# Fitting a minibinder to a Lactobacillus S-layer protein

Let's begin with a tyrosine. It sat in a loop of our target, the S-layer protein C-terminal domain-containing protein of Lactobacillus acetotolerans, offering a ring to lean against and partners for hydrogen bonds.

The target sequence: MKANNFTKVAYPDLANSELSPNAKQDSNKAFTVKALKHNAYLYNQEGKRANKVILNLNSKVKTYGTKTINGRKFYVADNNYYIAAGNIDATKRKLTHNAYVYSQYGNRLGRKVVKQYQVVGTYGDPVGIHGKSYYIIGSGRYLKRANFETR

The starting minibinder, 90 residues long: MDEEIEKFFKLVKKSGIKVSEKTYEEGKEIYKKIKGLDSDKKDEAVDKIEDKKVKDFMNYALGLYELLSYAEELPEEEREDYLERVRRYR

Modelled complex:
């Protein structure tokens, strides 16, 4: 009864979107390609989850600037979708405890310790690894969320 | 009164996990010894438990506590959405 693996996600069918006549007619719009640093939902222009699709960590997405919807920052994506900016840009968080560094499998990486009170960049919501909660801080690097608690 | 033990006990009971009374009591005694440790140190201590049933119980309980503690720190409007995502991946 151990932790679930978050690597199983469904992807949108990019071939349908790229083969659409309307998609080709939307050429020349300026964009920047960004890599996801966390799995990401697709949101609609009202800031609500648009569908059940989850884009995978490390996927590359075209972005067309940012927009704030209901106080939350999003990147503008294709087809009137929006991606929460925290899955692409780091959120600075201060550690309240010393923290070990773990792999995506929950194994400690060497003897690294990130010290209490250091500010680190995290991406997206905490993820579960074997029933424990972690923030992603970089490629293959995770810190336990509990080390950011104020108690 | 030991507020941390009571909180830990309440979280585990609300989860509905089923373990023997012996395992439950051994887990409580271990928790008393490790409750003051940082999260990583708690995990290390639990990792060294030889009885697999007690180890699994303690890992589950500590993990559940961490999830619920995070949820309590979220704004009300975000809390339910977070818990739903976590339930999907447990």
């Amino acid at each position: 009864m151990k932790a679930n693996n978050f690597t199983k996600v469904a992807y949108p069918d990019l071939a349908n979107s790229e083969l659409s006549p309307n998609a080709k007619q939307d050429s020349n719009k300026a964009f920047t390609v960004k890599a996801l640093k966390h799995n990401a939902y697709l949101y609609n222009q009202e800031g609500k989850r648009a569908n059940k699709v989850i884009l995978n960590l490390n996927s590359k997405v075209k972005t067309y600037g940012t927009k704030t919807i209901n106080g939350r920052k999003f990147y503008v994506a294709d087809n009137n979708y929006y991606i929460a900016a925290g899955n692409i840009d780091a959120t600075k968080r201060k550690l309240t405890h010393n923290a070990y560094v773990y792999s995506q499998y929950g194994n400690r990486l060497g003897r690294k310790v990130v010290k209490q009170y250091q500010v680190v960049g995290t991406y997206g919501d905490p993820v579960g690894i074997h029933g424990k909660s972690y923030y992603i801080i970089g490629s293959g690097r995770y810190l336990k969320r509990a080390n950011f608690e104020t108690r | 009164m030991d507020e941390e033990i009571e909180k830990f006990f309440k979280l585990v009971k609300k989860s509905g996990i089923k373990v023997s009374e012996k395992t439950y009591e051994e887990g409580k005694e271990i928790y008393k010894k490790i409750k003051g440790l940082d999260s990583d140190k708690k995990d290390e201590a639990v990792d060294k438990i030889e009885d697999k049933k007690v180890k699994d119980f303690m890992n589950y309980a500590l993990g559940l506590y961490e999830l619920l503690s995070y949820a309590e720190e979220l704004p009300e409007e975000e809390r339910e959405d977070y818990l739903e995502r976590v339930r999907r991946y447990r």

That tyrosine was the target's Y100, and the binder met it with D40, K41 and E44 from helix 3. Helix 4 reached the target's K132, K144 and R145, while helix 5 reached its Y41 and D125. Nothing here was measured; all structures and binding effects were computational predictions. Each mutant was compared with its parent, the best design up to that point.

## E66→Q + E72→Q

With E66→Q + E72→Q, the binder was predicted to hold the target more loosely. Both helix 4 glutamates became neutral amides, giving up salt bridges to the target's K144 and R151, respectively. Q66 instead touched the target's A146 and hydrogen-bonded to its S133 backbone, while Q72 found no lasting partner. The loss could not be assigned to either mutation alone.

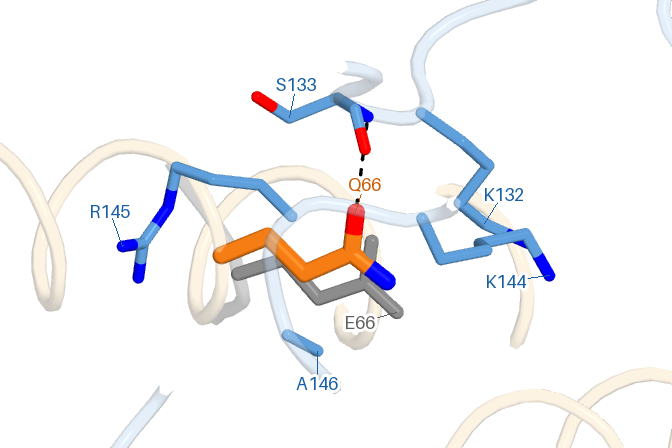
E66→Q, with the old side chain gray, the new one orange, and target residues K132, S133, K144, R145 and A146 blue. Throughout, dashed lines are the polar contacts of just the one model drawn; the text follows the consensus of the predictions, so the two can differ.

## D38→E

Per the model, D38→E probably impaired recognition of the target severely. This binder loop residue kept its charge and still rested against the target's H97, but the binder settled differently. Perhaps the extra methylene was hard to accommodate, though the contacts did not explain so large a loss.

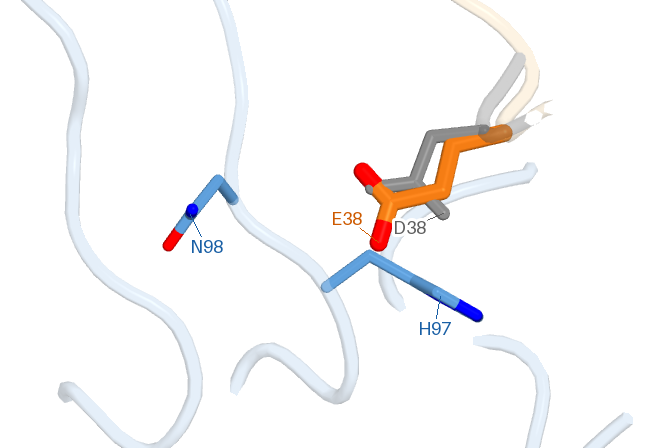
D38→E beside target residues H97 and N98.

## D40→F + Y70→Q

Given D40→F + Y70→Q, the binder was expected to bind far worse. In helix 3, D40 had hydrogen-bonded to the target's Y102, N147 and Y100 backbone. Phenylalanine's ring could make no such bonds and simply lay along the target's N98, A99 and Y100. In helix 4, Q70 kept the target's R145 but let go of P126. The binder moved, and its D43 lost a salt bridge to the target's K132. Either mutation could have been responsible.

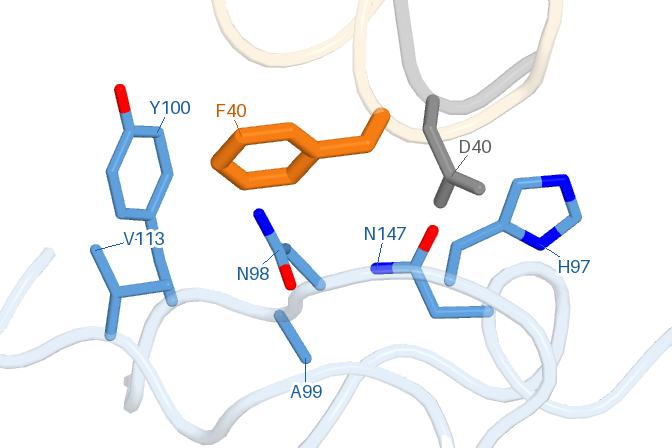
D40→F near target residues N98, A99, Y100 and N147, with the old binder laid onto the new pose.

## E66→F + E72→D

As for E66→F + E72→D, the prediction was tighter binding. Position 66 kept its backbone hydrogen bond to the target's R145 and traded the salt bridge with K144 for ring contacts against R145, A146, E149 and R151. Long charged side chains have hydrocarbon stems, which plausibly suited the ring. The shorter D72 released the target's R151, and as the binder repositioned, its F8 met that arginine. Both mutations were carried forward in the new parent.

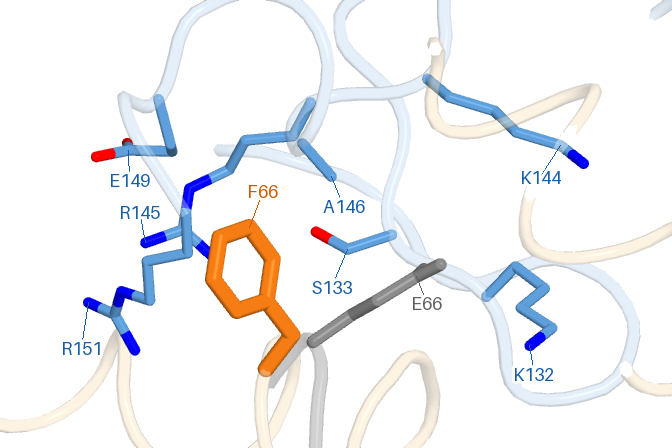
E66→F among target residues K132, K144, R145, A146, E149 and R151.

## Y89→F

According to the model, Y89→F probably did great harm to recognition. In the new parent, this helix 5 tyrosine leaned on the target's N4; without its hydroxyl, the ring had no stable partner. The binder shifted, and its K42 and L64 lost hydrogen bonds to the target backbone at R151 and G131. The hydroxyl may have helped set the binder's orientation.

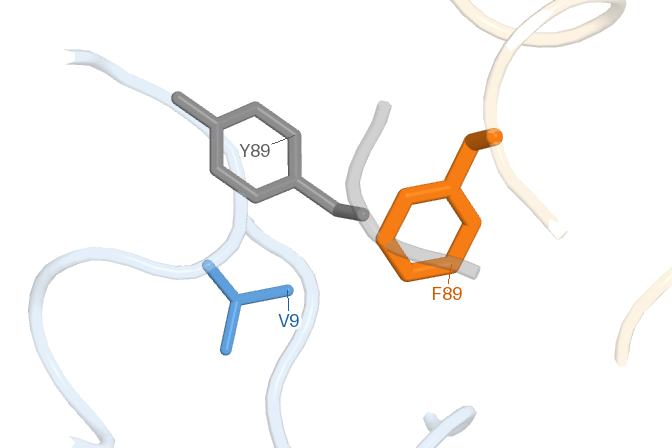
Y89→F near target residue V9, with the old binder superimposed on the new pose.

## F8→E

Once F8→E was made, the binder was predicted to bind much worse. The helix 1 glutamate still touched the target's R151 and even added a salt bridge to it. Elsewhere, however, the binder's L64 and L67 came away from the target's G131 and G128. The new charge pair apparently could not replace what the ring had supported.

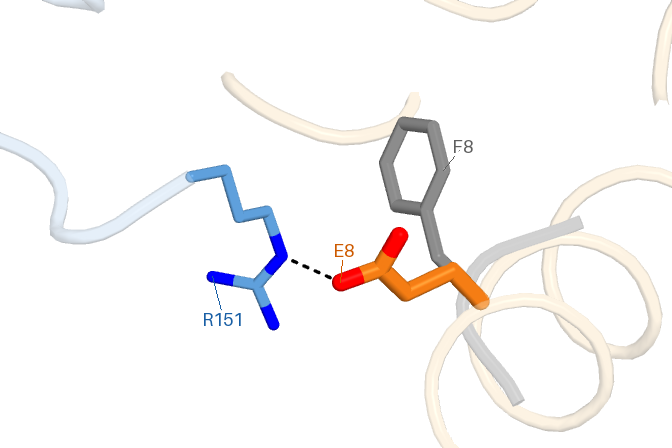
F8→E beside target residue R151.

## L37→M + L62→F

On this binder, L37→M + L62→F gave far looser predicted binding. Loop residue 37 had only grazed the target's H97, and methionine merely grazed R151 as well. In helix 4, position 62 lost its faint contact with the target's K132. The binder moved, breaking hydrogen bonds to the target's Y100 and G131 while gaining others to R145 and R151. These leucines may have mattered mainly for the binder's own shape.

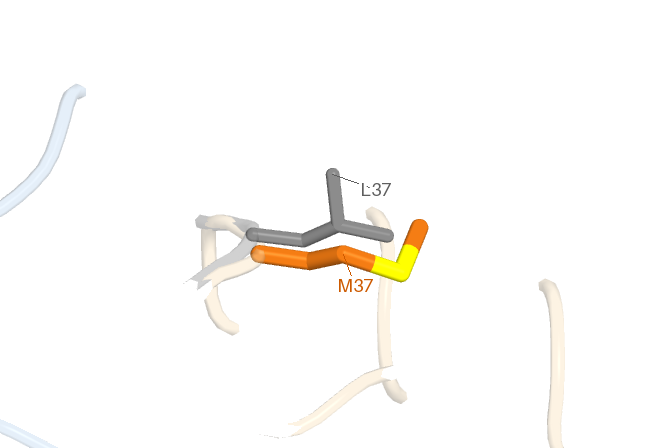
L37→M, with no target residue close enough to be drawn.

## Y89→L

Per the model, Y89→L probably weakened recognition sharply. Leucine left the target's N4 and only brushed its F6. Again the binder shifted, losing the contact between its F8 and the target's R151, along with the backbone bond to the target's G131. Hydrophobic character alone seemed insufficient at position 89.

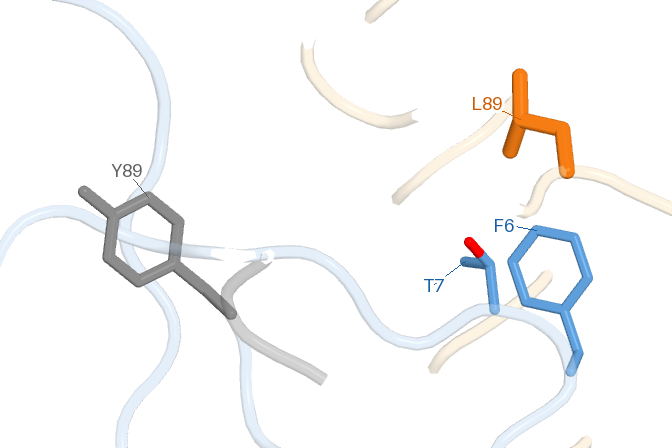
Y89→L near target residues F6 and T7, with the old binder laid onto the new pose.

## L62→W + Y89→S

With L62→W + Y89→S in place, the binder was expected to bind far worse. A bulky indole replaced the leucine near the target's K132, and a small serine replaced the ring against its N4. The complex could not be modelled reliably, so there were no new contacts to interpret.

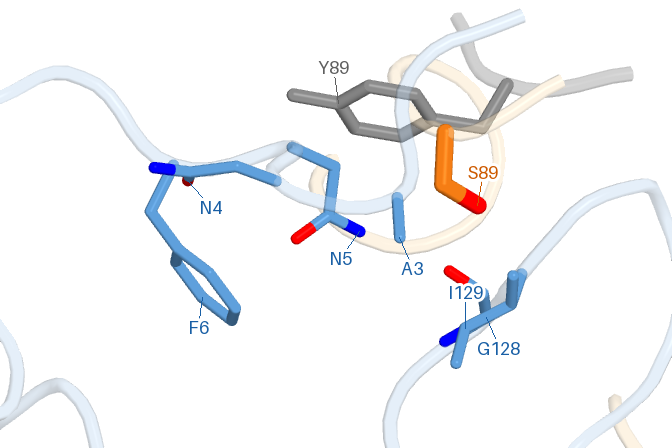
Y89→S with target residues A3, N4, N5, F6, G128 and I129.

## F66→L

For F66→L, the computed result was much looser binding. The parent's ring had spanned the target's R145, A146, E149 and R151, whereas the mutant had no dependable placement. Leucine is hydrophobic too, so I would infer that this patch favored the breadth and flatness of phenylalanine.

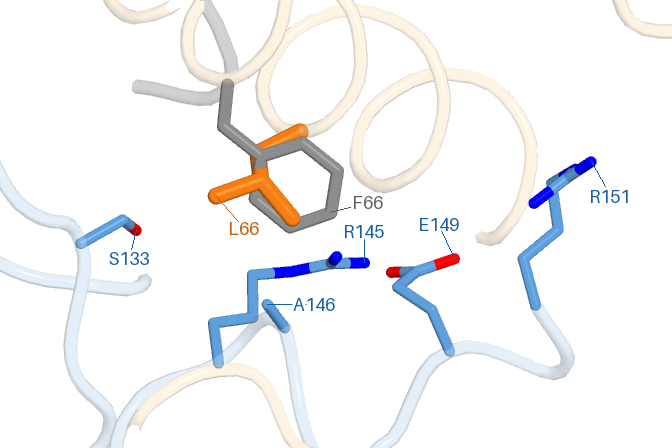
F66→L among target residues S133, R145, A146, E149 and R151.

## D72→E

The model indicated that D72→E probably impaired recognition greatly. Neither side chain held a lasting contact with the target, so the contacts offered no explanation. But notice that this mutation restored the starting glutamate while keeping F66. The earlier gain therefore could not be credited to the binder's F66 alone; its D72 mattered too.

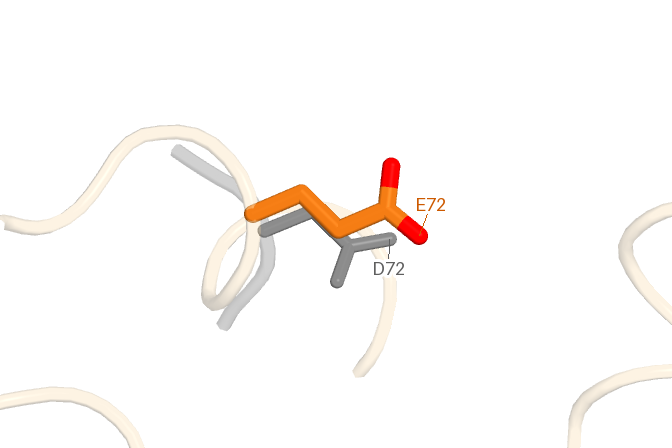
D72→E, with no target residue within drawing distance.

## D40→E + F66→Y

After D40→E + F66→Y, the binder was predicted to bind much worse. E40 preserved bonds to the target's Y102, N147 and K144 but missed its Y100 backbone. Y66 retained the target's A146 and E149 but lost R145 and R151. The binder also moved. Each side chain may have outgrown a close fit, although their effects were not separated.

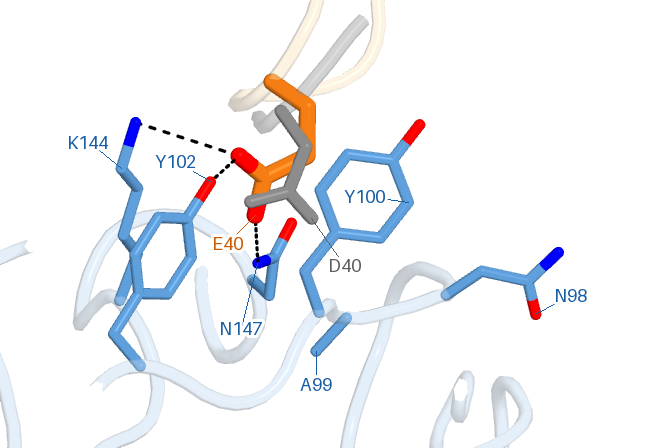
D40→E among target residues Y100, Y102, K144 and N147.

## E44→L

With E44→L, the modelled binder held the target far more loosely. Leucine could not supply this helix 3 glutamate's hydrogen bond to the target's Y100 and found no other partner. The binder slid, and its F8, D38 and S39 lost contact with the target's R151, N98 and K144, respectively. A polar side chain here may have helped keep the helix aligned.

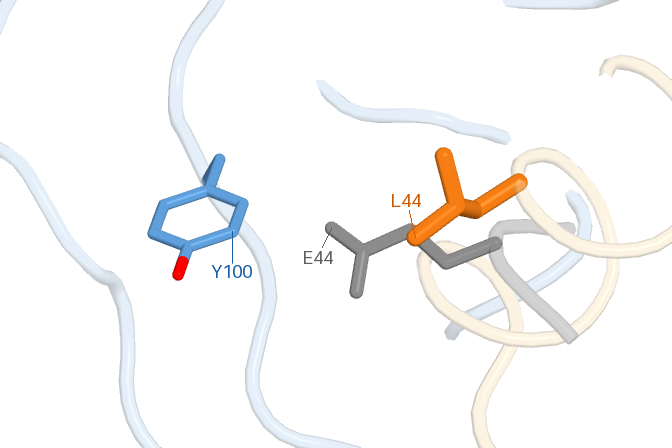
E44→L beside target residue Y100.

## E78→D

Per the model, E78→D probably impaired recognition. From helix 5, E78 had hydrogen-bonded to the target's Y43 and formed salt bridges with its R49 and R72. Aspartate kept only the bridge to R72. With the charge unchanged, shorter reach was the likely cause.

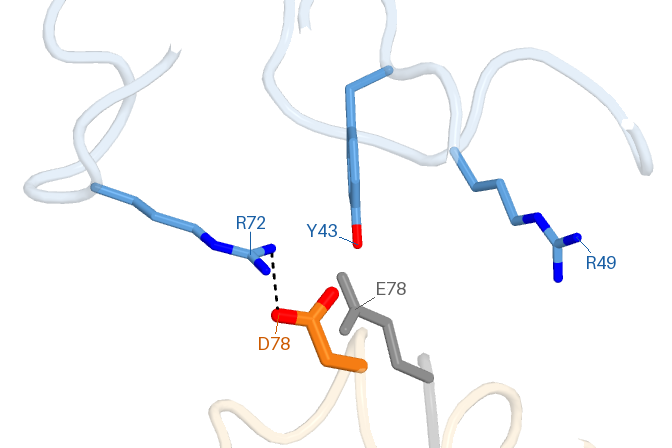
E78→D with target residues Y43, R49 and R72.

## G63→A

Given G63→A, the binder was expected to bind far worse. This helix 4 glycine had just skimmed the target's G131 and K132, and the mutant yielded no trustworthy bound arrangement. Next door, the binder's L64 had bonded backbone to backbone with the target's G131, so there may have been no room for even a methyl group.

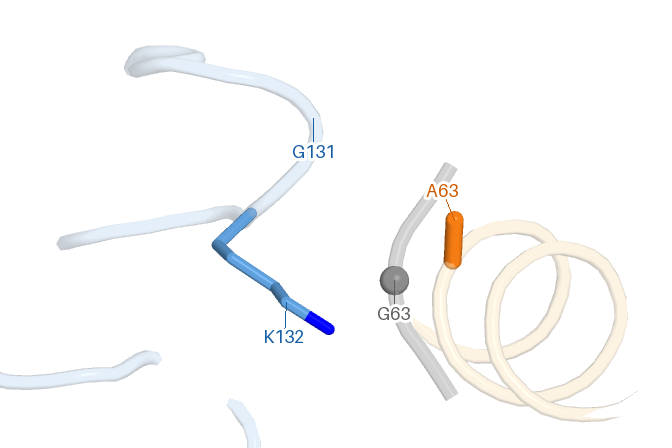
G63→A next to target residues G131 and K132.

## L37→A + Y70→L

In the case of L37→A + Y70→L, predicted binding was much looser. The binder's L37 had scarcely reached the target's H97, but Y70 had hydrogen-bonded to the target's D125 and lain against its P126 and R145. The mutant could not be placed with confidence. Losing the ring and hydroxyl was a plausible cause, though trimming L37 could also have contributed.

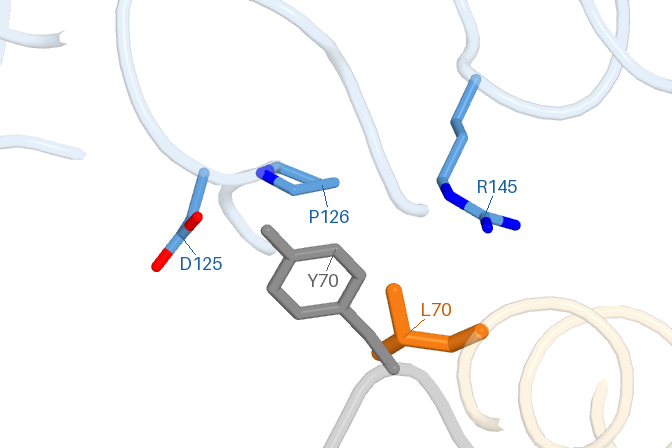
Y70→L with target residues D125, P126 and R145.

## D43→Q

By the model's account, D43→Q probably damaged recognition severely. This helix 3 aspartate had bridged the target's K132 and K144. Glutamine was longer and neutral, and no reliable complex emerged, suggesting that those lysines favored a compact negative charge between them.

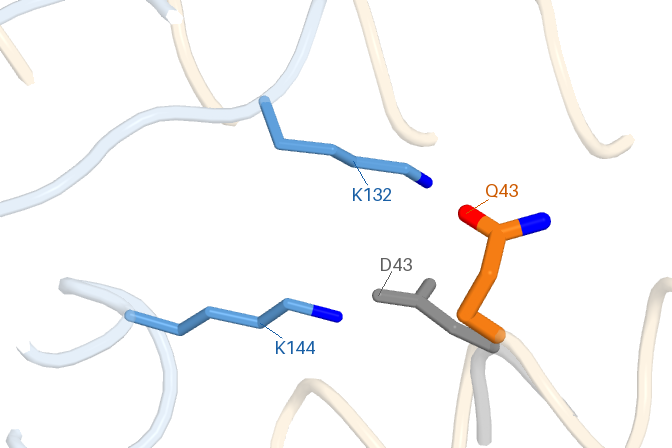
D43→Q near target residues K132 and K144, with the mutant laid onto the parent's pose.

## E78→Y

When E78→Y was made, the binder was predicted to bind better. Tyrosine gave up the salt bridges to the target's R49 and R72, but nestled among its Y43, G47, N70, R72 and F74 and hydrogen-bonded to its I69 backbone. The binder's L67 also gained contact with the target's P126 and V127, and S69 gained a hydrogen bond to the target's R145. Taken with the aspartate result, this suggested that reach and surface coverage mattered more than charge here. The mutation was kept.

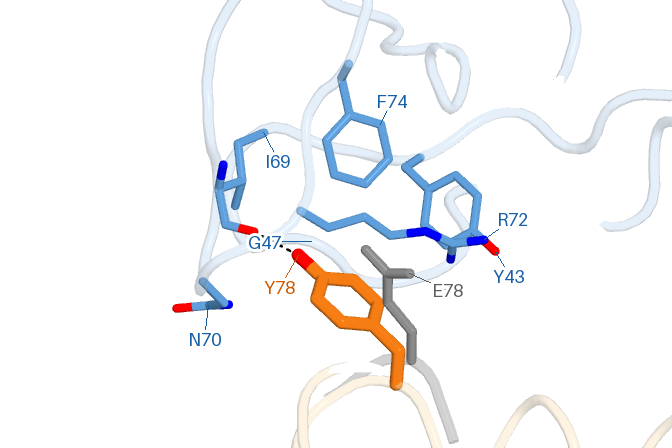
E78→Y among target residues Y43, G47, I69, N70, R72 and F74, with the old binder laid onto the new pose.

## E66→F + E72→D + E78→Y

The best design combined E66→F + E72→D + E78→Y. It was predicted to bind far better than the starting binder, with a confidently modelled interface.

Its sequence: MDEEIEKFFKLVKKSGIKVSEKTYEEGKEIYKKIKGLDSDKKDEAVDKIEDKKVKDFMNYALGLYFLLSYADELPEEYREDYLERVRRYR

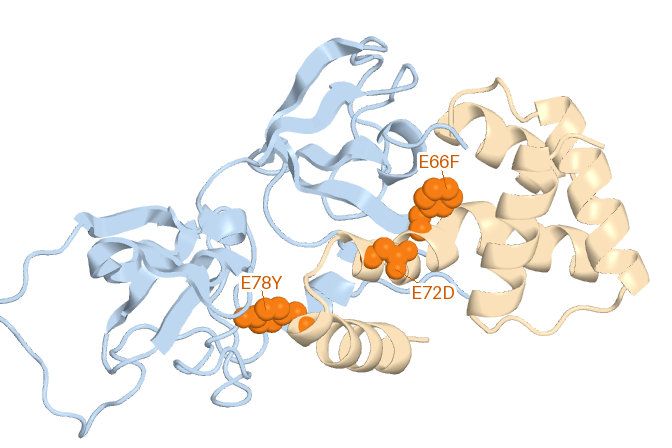
The whole final complex, with the target pale blue, the binder pale orange, and the side chains changed by E66→F + E72→D + E78→Y as orange spheres.

So what did this target want from a binder? On helix 3, the predictions favored short acids: D40 against the target's Y100, Y102, K144 and N147, and D43 between its K132 and K144. Elsewhere they favored rings: F66 over the target's A146 and E149, F8 against its R151, and Y78 in the patch lined by its Y43, R72 and F74. The binder's Y70 also appeared well suited to the target's D125 and P126, though, like D40, it was never changed alone.

The predictions also favored keeping the binder's G63 where the backbones approached, along with E44, D72 and Y89, whose value was not evident from the final contacts. They argued against neutralizing or lengthening the binder's aspartates around position 40, shortening residue 78, or giving up an interface ring for leucine or a salt bridge. Even conservative swaps often carried large predicted costs, so the size and shape of a side chain deserved as much attention as its charge.